The starting design is a nanobody directed at a T9SS type A sorting domain-containing protein from Flavobacterium.

Target sequence: MLFPNPASDDLNIEIESDIKQMVIYNEQGQQVFLGTQKKENISCLNNGVYTIKIEDEQGEIRTTKFLKK

Starting nanobody: QVQLVESGGGLVQAGGSLRLSCAASGRTSIIAAMGWFRRAPGKEREFVATISWSTGRTFYTDSVKGRFTISRDHAKNTVSLQMNSLRPEDTAVYYCAAAEIFFGGYLPEEYQYWGQGTRVTVSA

Structure prediction before any mutation:
């Protein structure tokens, strides 16, 4: 597969609920980003694998990994 | 917490069509995207197609564009993959997958829930 990963300076989150808070963690588990919006500029992050945790306005907690390039 | 059950696999001749379906149950309010991956014998699992639950935007791997169509049914918590113009290279086990957060990703690691797979065999 030769699709480019969705790595970019902007993270564009598609979930049905509004976001209360999001936190991004590096591979060592350290918090490296804090945000509240579905579109956030993440150009400050080095390329690599991260974990994002989102609390939405409905109280649901969502977590996934992503690749930043 | 989310269970995914695929259906629609089978044996079909090259040039034929199949429609795969995947029903989600459980904590379905968490779903941000659903999609399909496949694994051919002796190969790595590869991305096929995904659809955003909130926006309906669709994404396809290049080898299936124009031949496969992914669609969603919000009311039934179901995603479908219409596979046309099938080729022997499409032979694989097809897995339904769902993600809790979606921003256009194609990596298996971005999908938290997986079905058991449905087998598709395309004969020459």
């Amino acid at each position: 597969m030769l699709f480019p990963n969705p790595a970019s300076d902007d993270l564009n989150i598609e979930i049905e609920s509004d976001i209360k808070q999001m936190v991004i963690y590096n591979e060592q588990g350290q918090q490296v980003f804090l945000g509240t919006q579905k579109k956030e500029n993440i150009s400050c992050l080095n390329n690599g694998v991260y974990t994002i945790k989102i609390e939405d306005e409905q109280g649901e907690i969502r977590t996934t990994k992503f690749l930043k390039k | 917490q989310v269970q995914l059950v695929e259906s629609g696999g089978g044996l079909v001749q090259a040039g034929g069509s199949l429609r795969l379906s995947c029903a989600a149950s459980g904590r379905t309010s968490i779903i941000a995207a659903m999609g399909w991956f496949r694994r051919a014998p002796g190969k790595e699992r590869e991305f096929v197609a995904t659809i955003s639950w909130s926006t309906g935007r669709t994404f396809y791997t290049d080898s299936v564009k124009g031949r496969f169509t992914i669609s969603r049914d919000h009311a039934k918590n179901t995603v479908s993959l219409q596979m046309n113009s099938l080729r022997p290279e499409d032979t694989a086990v097809y897995y339904c997958a769902a993600a809790e957060i979606f921003f256009g990703g194609y990596l298996p690691e971005e999908y938290q829930y997986w079905g058991q797979g449905t087998r598709v065999t395309v004969s020459a």

Residues are numbered sequentially along each chain, not by an antibody scheme. All structures and binding effects here are computed, not measured.

The nanobody's CDR3 loop makes most of the interface. Its Ile101 and Phe103 cover a largely hydrophobic patch that includes target Leu11, Ile13, Ile52, Ile54 and Phe66, while its Glu100, Glu110 and Gln112 hydrogen-bond along target Arg62 to Thr64. In CDR2, Ser52, Thr55 and Arg57 gather around target Glu14, and CDR1 reaches target Glu60 and Arg62. Each trial modifies the reference, the best design so far, beginning with this one.

## Trial 1

Q: What does the CDR1 substitution I30R do?

A: Predicted binding is weaker. Ile30 rests against target Glu60 and Arg62. Arginine forms a salt bridge with the glutamate but loses the backbone hydrogen bond to target Arg62 and brings a like charge near it. Repulsion, along with contacts lost in CDR3, may outweigh the new bridge.

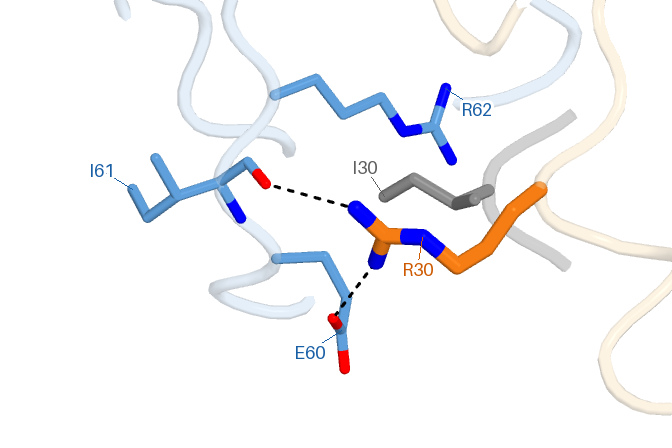
I30R beside target Glu60 and Arg62, with the old side chain gray, the new one orange and target residues blue. The close-ups each come from a single predicted structure, whose polar contacts are dashed; the discussion ignores those that don't recur across predictions.

## Trial 2

Q: How do I30S, F103I and E110L fare together?

A: The variant ranks far worse. The original side chains all touch the target, Phe103 at the hydrophobic patch and Glu110 at target Phe66. The variant cannot be placed reliably, and no single substitution can be blamed.

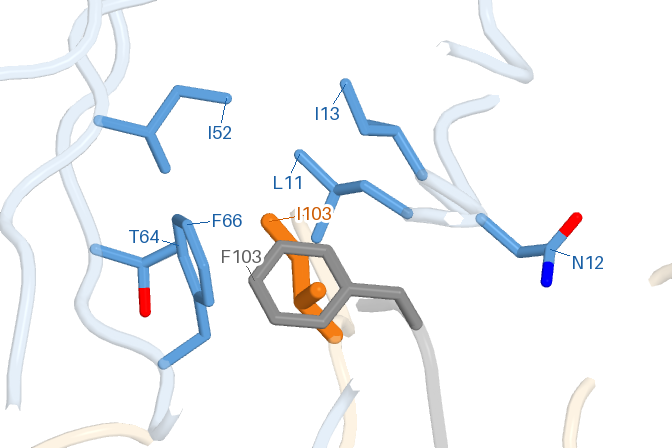
F103I among target Leu11, Ile13, Ile52 and Phe66.

## Trial 3

Q: What follows from S54A, R57H and F103Y?

A: Predicted binding is much weaker, with no dependable arrangement of the complex. Histidine is unlikely to keep Arg57's salt bridge to target Glu14, and tyrosine would bring a hydroxyl into the hydrophobic patch. Either could contribute.

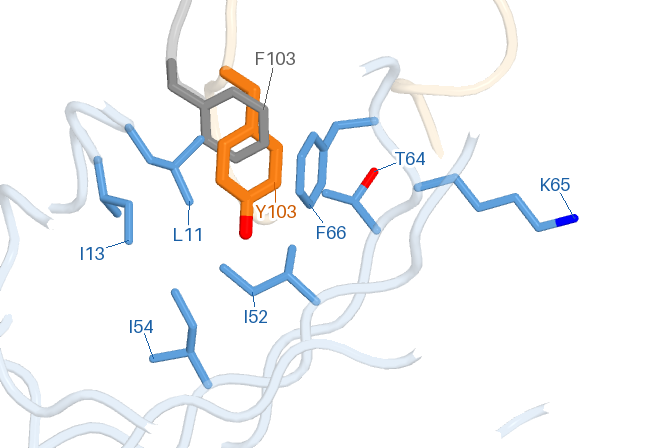
F103Y overlaid on the reference pose, near target Leu11, Ile52 and Phe66.

## Trial 4

Q: How does the design respond to S29Q, R57K and I101Y?

A: It ranks far worse, and its position on the target is uncertain. Ile101 fits against target Ile54 and Arg62 to Thr64, where a tyrosine ring may be too bulky, though this trial does not separate the substitutions.

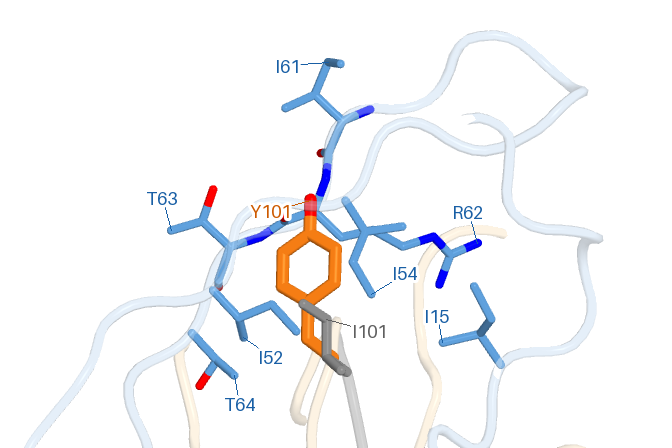
I101Y overlaid on the reference pose, near target Ile54, Arg62 and Thr64.

## Trial 5

Q: What happens with the tyrosines I30Y, E100Y and Q112Y?

A: They are predicted to diminish binding greatly. The replaced residues all hydrogen-bond to target Arg62, Thr63 or Thr64. Large rings might disrupt that network, but no trustworthy structure emerges to confirm it.

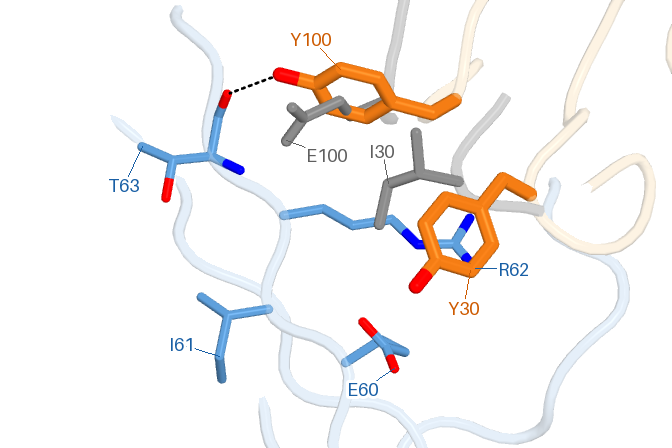
E100Y and I30Y beside target Glu60 to Thr63.

## Trial 6

Q: What is the effect of A32I alone?

A: Predicted binding is much weaker, and the nanobody finds no convincing placement. Ala32's methyl group lies against target Ile15, so the space is probably too tight for a larger, branched side chain.

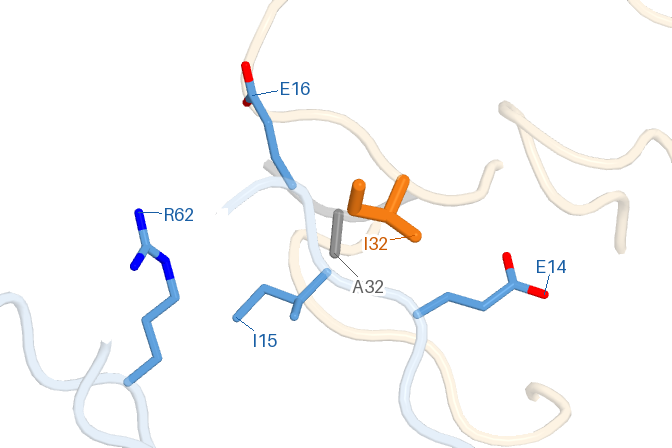
A32I near target Glu14, Ile15 and Glu16.

## Trial 7

Q: Where do S52R, F102Y and Q112T leave the design?

A: It ranks far worse, without a reliable pose. Ser52 and the Phe102 backbone hydrogen-bond to target Glu14, and Gln112 to target Thr63 and Thr64. Arginine may crowd the glutamate despite its complementary charge, although its effect is not isolated.

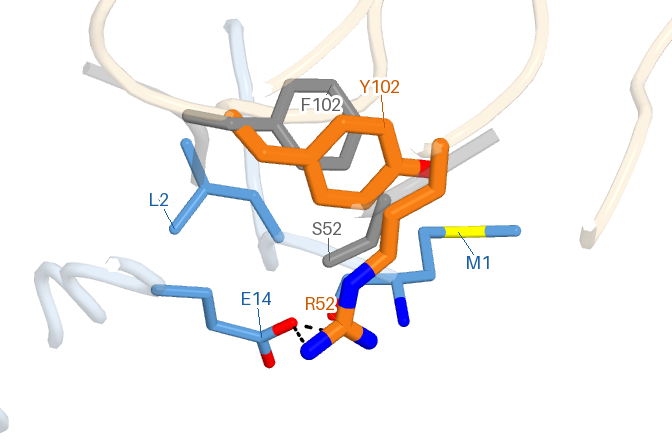
F102Y and S52R with target Met1, Leu2 and Glu14.

## Trial 8

Q: What if I30R comes with T55S and Y106N?

A: The combination is predicted to diminish binding. Arg30 again sits near target Arg62, and Ser55 keeps the hydrogen bond to target Glu14 but not the packing. Where Tyr106 spans target Phe3 to Pro6, the smaller asparagine reaches only Pro4. Since I30R ranks worse alone, the cost of the others is unclear.

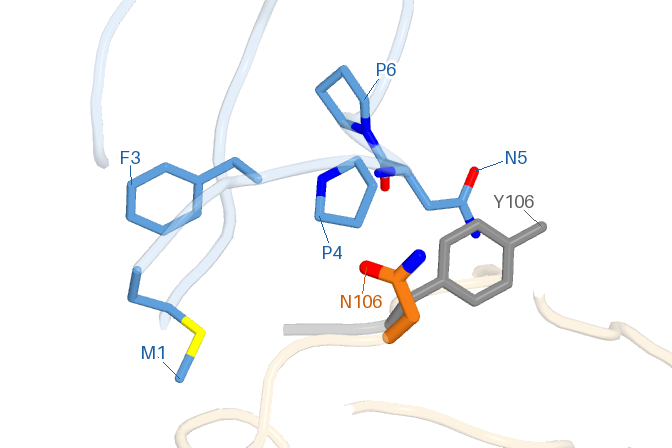
Y106N beside target Phe3 to Pro6.

## Trial 9

Q: How does I101Y fare by itself?

A: It ranks far worse and leaves no credible docking. This substitution could therefore account for trial 4 on its own. The site beside target Ile54 and Thr64 seems to suit a compact aliphatic side chain better than a long aromatic one.

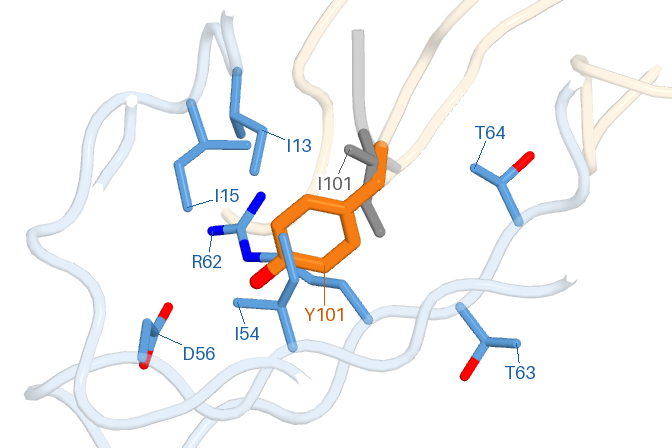
I101Y laid onto the reference pose, among target Ile15, Ile54 and Thr64.

## Trial 10

Q: What happens when I30R and S54N accompany I101Y?

A: Predicted binding is again much weaker, and the geometry is unresolved. Ser54 only grazes target Glu14 to Glu16, and asparagine there evidently cannot offset two substitutions that each rank worse alone.

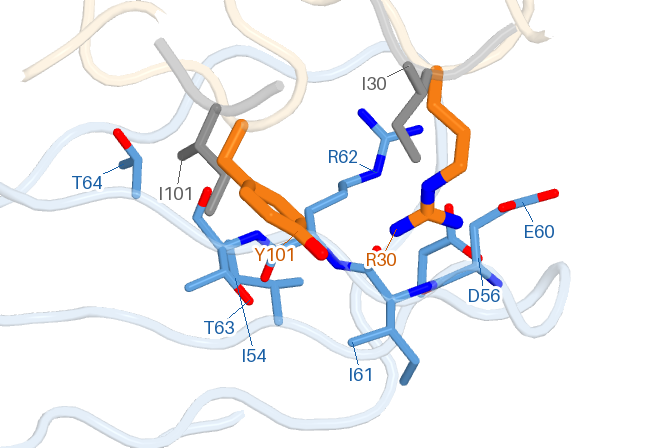
I101Y and I30R laid onto the reference pose, near target Ile54, Glu60 and Arg62.

## Trial 11

Q: What do I30K, S52H and G105W do?

A: The variant ranks far worse. Lysine could repel target Arg62, histidine could disturb Ser52's bond to target Glu14, and tryptophan could strain CDR3 at a glycine with no lasting target contact. Without a dependable structure, these remain possibilities.

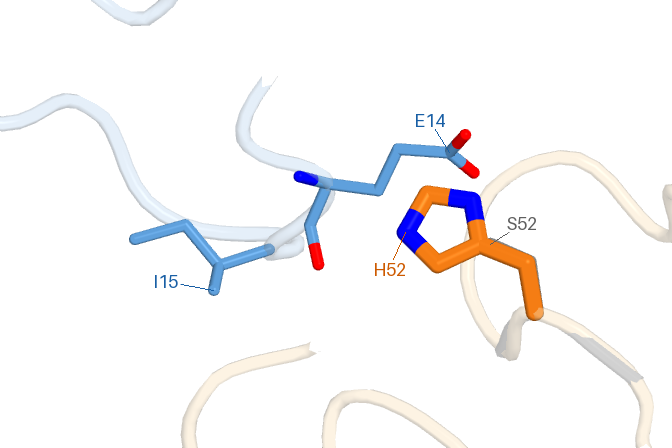
S52H overlaid on the reference pose, beside target Glu14 and Ile15.

## Trial 12

Q: How does E100W compare with the reference?

A: Predicted binding is weaker. Tryptophan still leans on target Arg62, but Glu100's hydrogen bonds to that residue and to target Thr63 disappear, as does binder Gln112's bond to Thr63. Packing alone apparently does not replace them.

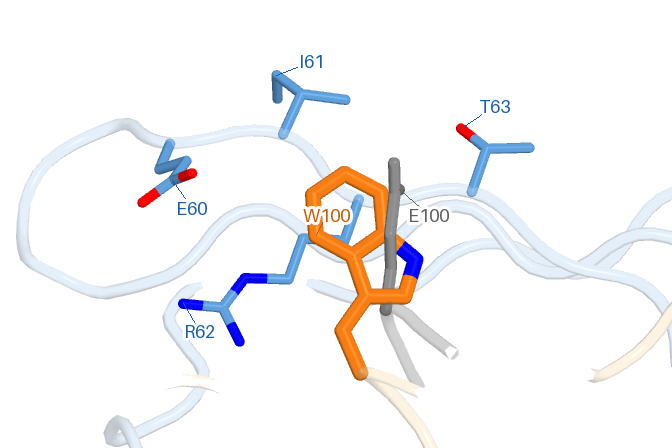
E100W beside target Arg62 and Thr63.

## Trial 13

Q: What comes of T55S, F103I and Q112E?

A: The variant ranks better and becomes the reference, carrying all three forward. Ile103 keeps Phe103's hydrophobic partners but leaves target Thr64. Ser55 only brushes target Glu14, and Glu112 gives up the glutamine's hydrogen bonds.

The nanobody also settles differently. Its Ser54 gains a hydrogen bond to target Glu14, its Glu100 a salt bridge to target Arg62, and its Ile101 contact with target Ile15, while CDR1 loses links to target Glu60 and Arg62. This repositioning may explain the gain. F103I and T55S each appeared in a losing combination, so context seems to matter.

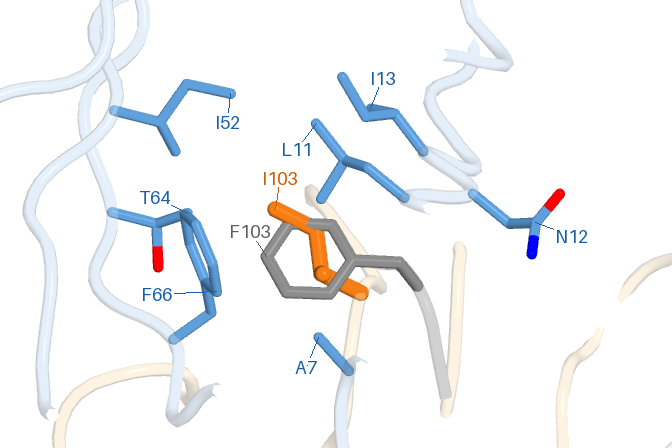
F103I with target Leu11, Ile13, Ile52 and Phe66.

## Trial 14

Q: What does F59I in CDR2 change?

A: It is predicted to boost binding and joins the reference. Neither side chain touches the target consistently, but binder Arg57 regains its original salt bridge with target Glu14. The benefit may be indirect, through the arrangement of CDR2.

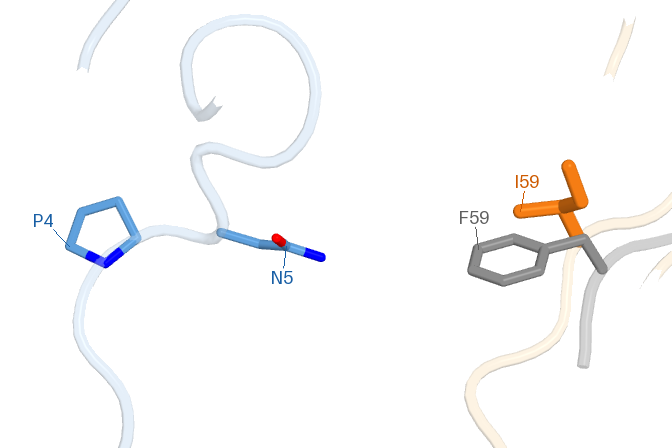
F59I with target Pro4 and Asn5.

## Trial 15

Q: How do A32P, S55T and R57K rank?

A: Predicted binding is about the same, so the reference stays. Proline meets target Glu14 as Ala32 now does, and position 55 remains marginal. Lysine loses Arg57's salt bridge, suggesting that the bridge is dispensable here or that its loss is offset.

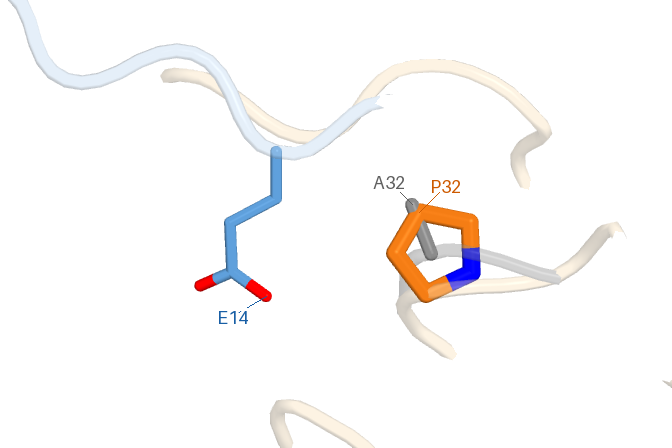
A32P beside target Glu14.

## Trial 16

Q: What results from S29G, Y106R and L107D?

A: The variant ranks far worse. In the reference, Tyr106 now lies against target Leu67 and Lys69, and Leu107 against target Val49 and Lys65 to Leu67. The charged replacements lose nearly all of this, and the nanobody moves. Lost packing probably outweighs a new salt bridge from binder Glu109 to target Lys65.

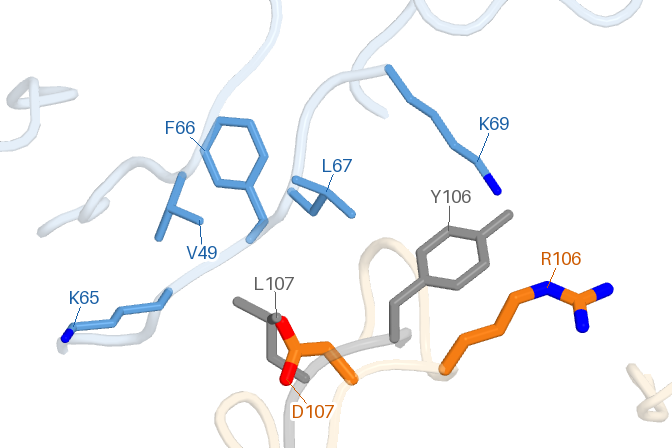
L107D and Y106R with target Val49, Lys65, Leu67 and Lys69.

## Trial 17

Q: What is the outcome of S29R, G104I and E110Q?

A: Predicted binding is much weaker. Arg29 gains a salt bridge to target Glu16, and Gln110 a hydrogen bond to the backbone of target Lys65. However, Ile104 finds no stable partner, binder Arg57 loses its bridge, and binder Leu107 leaves target Val49 and Leu67. Replacing the flexible glycine may distort CDR3, though that is not tested alone.

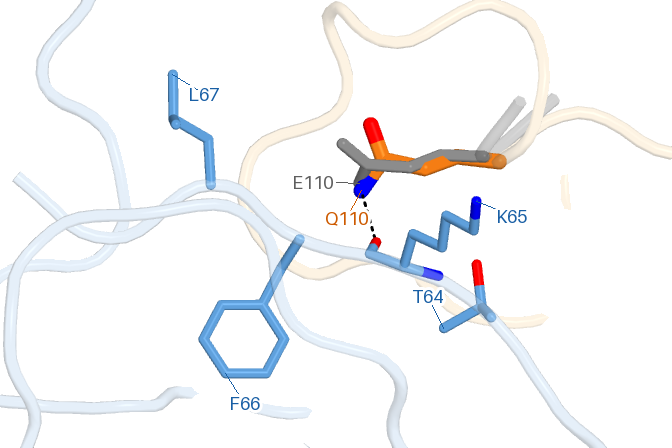
E110Q beside target Thr64 to Leu67.

## The resulting design

The best design comes from trial 14 and carries T55S, F59I, F103I and Q112E. It ranks far better than the start, with moderate confidence in its predicted interface.

Final nanobody: QVQLVESGGGLVQAGGSLRLSCAASGRTSIIAAMGWFRRAPGKEREFVATISWSSGRTIYTDSVKGRFTISRDHAKNTVSLQMNSLRPEDTAVYYCAAAEIFIGGYLPEEYEYWGQGTRVTVSA

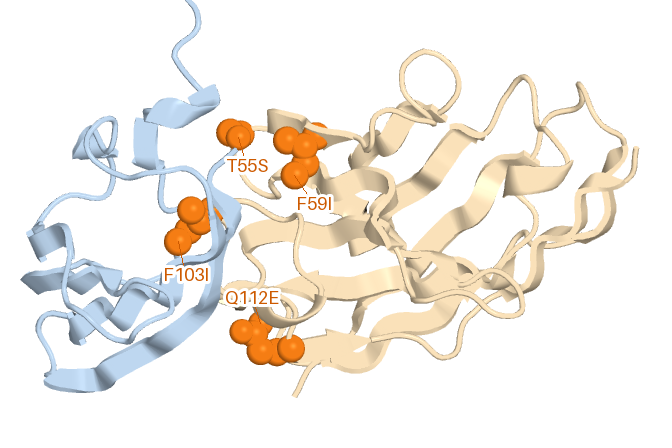
The whole final complex, with the target pale blue, the binder pale orange and side chains that differ from the start as orange spheres.

The predictions favor a hydrophobic CDR3 lying across the target's strands. Binder positions 101 and 103 suit isoleucine against the patch around target Ile13, Ile52 and Ile54, although Ile103 is supported only in combination. Tyr106 and Leu107 extend the packing toward target Leu67. Target Glu14 is the polar anchor, held by the binder's small Ser52 and Ser54, the Phe102 backbone and, perhaps less critically, Arg57. Isoleucine is favored over phenylalanine at binder position 59 without steady contact.

Single substitutions argue against tyrosine at binder position 101, isoleucine at 32, tryptophan at 100 and arginine at 30, all tested in the starting pose. Combinations also caution against bulk at 52, 104 or 105 and charge at 106 and 107. Overall, the predictions favor preserving CDR3's close hydrophobic fit over adding salt bridges at its expense.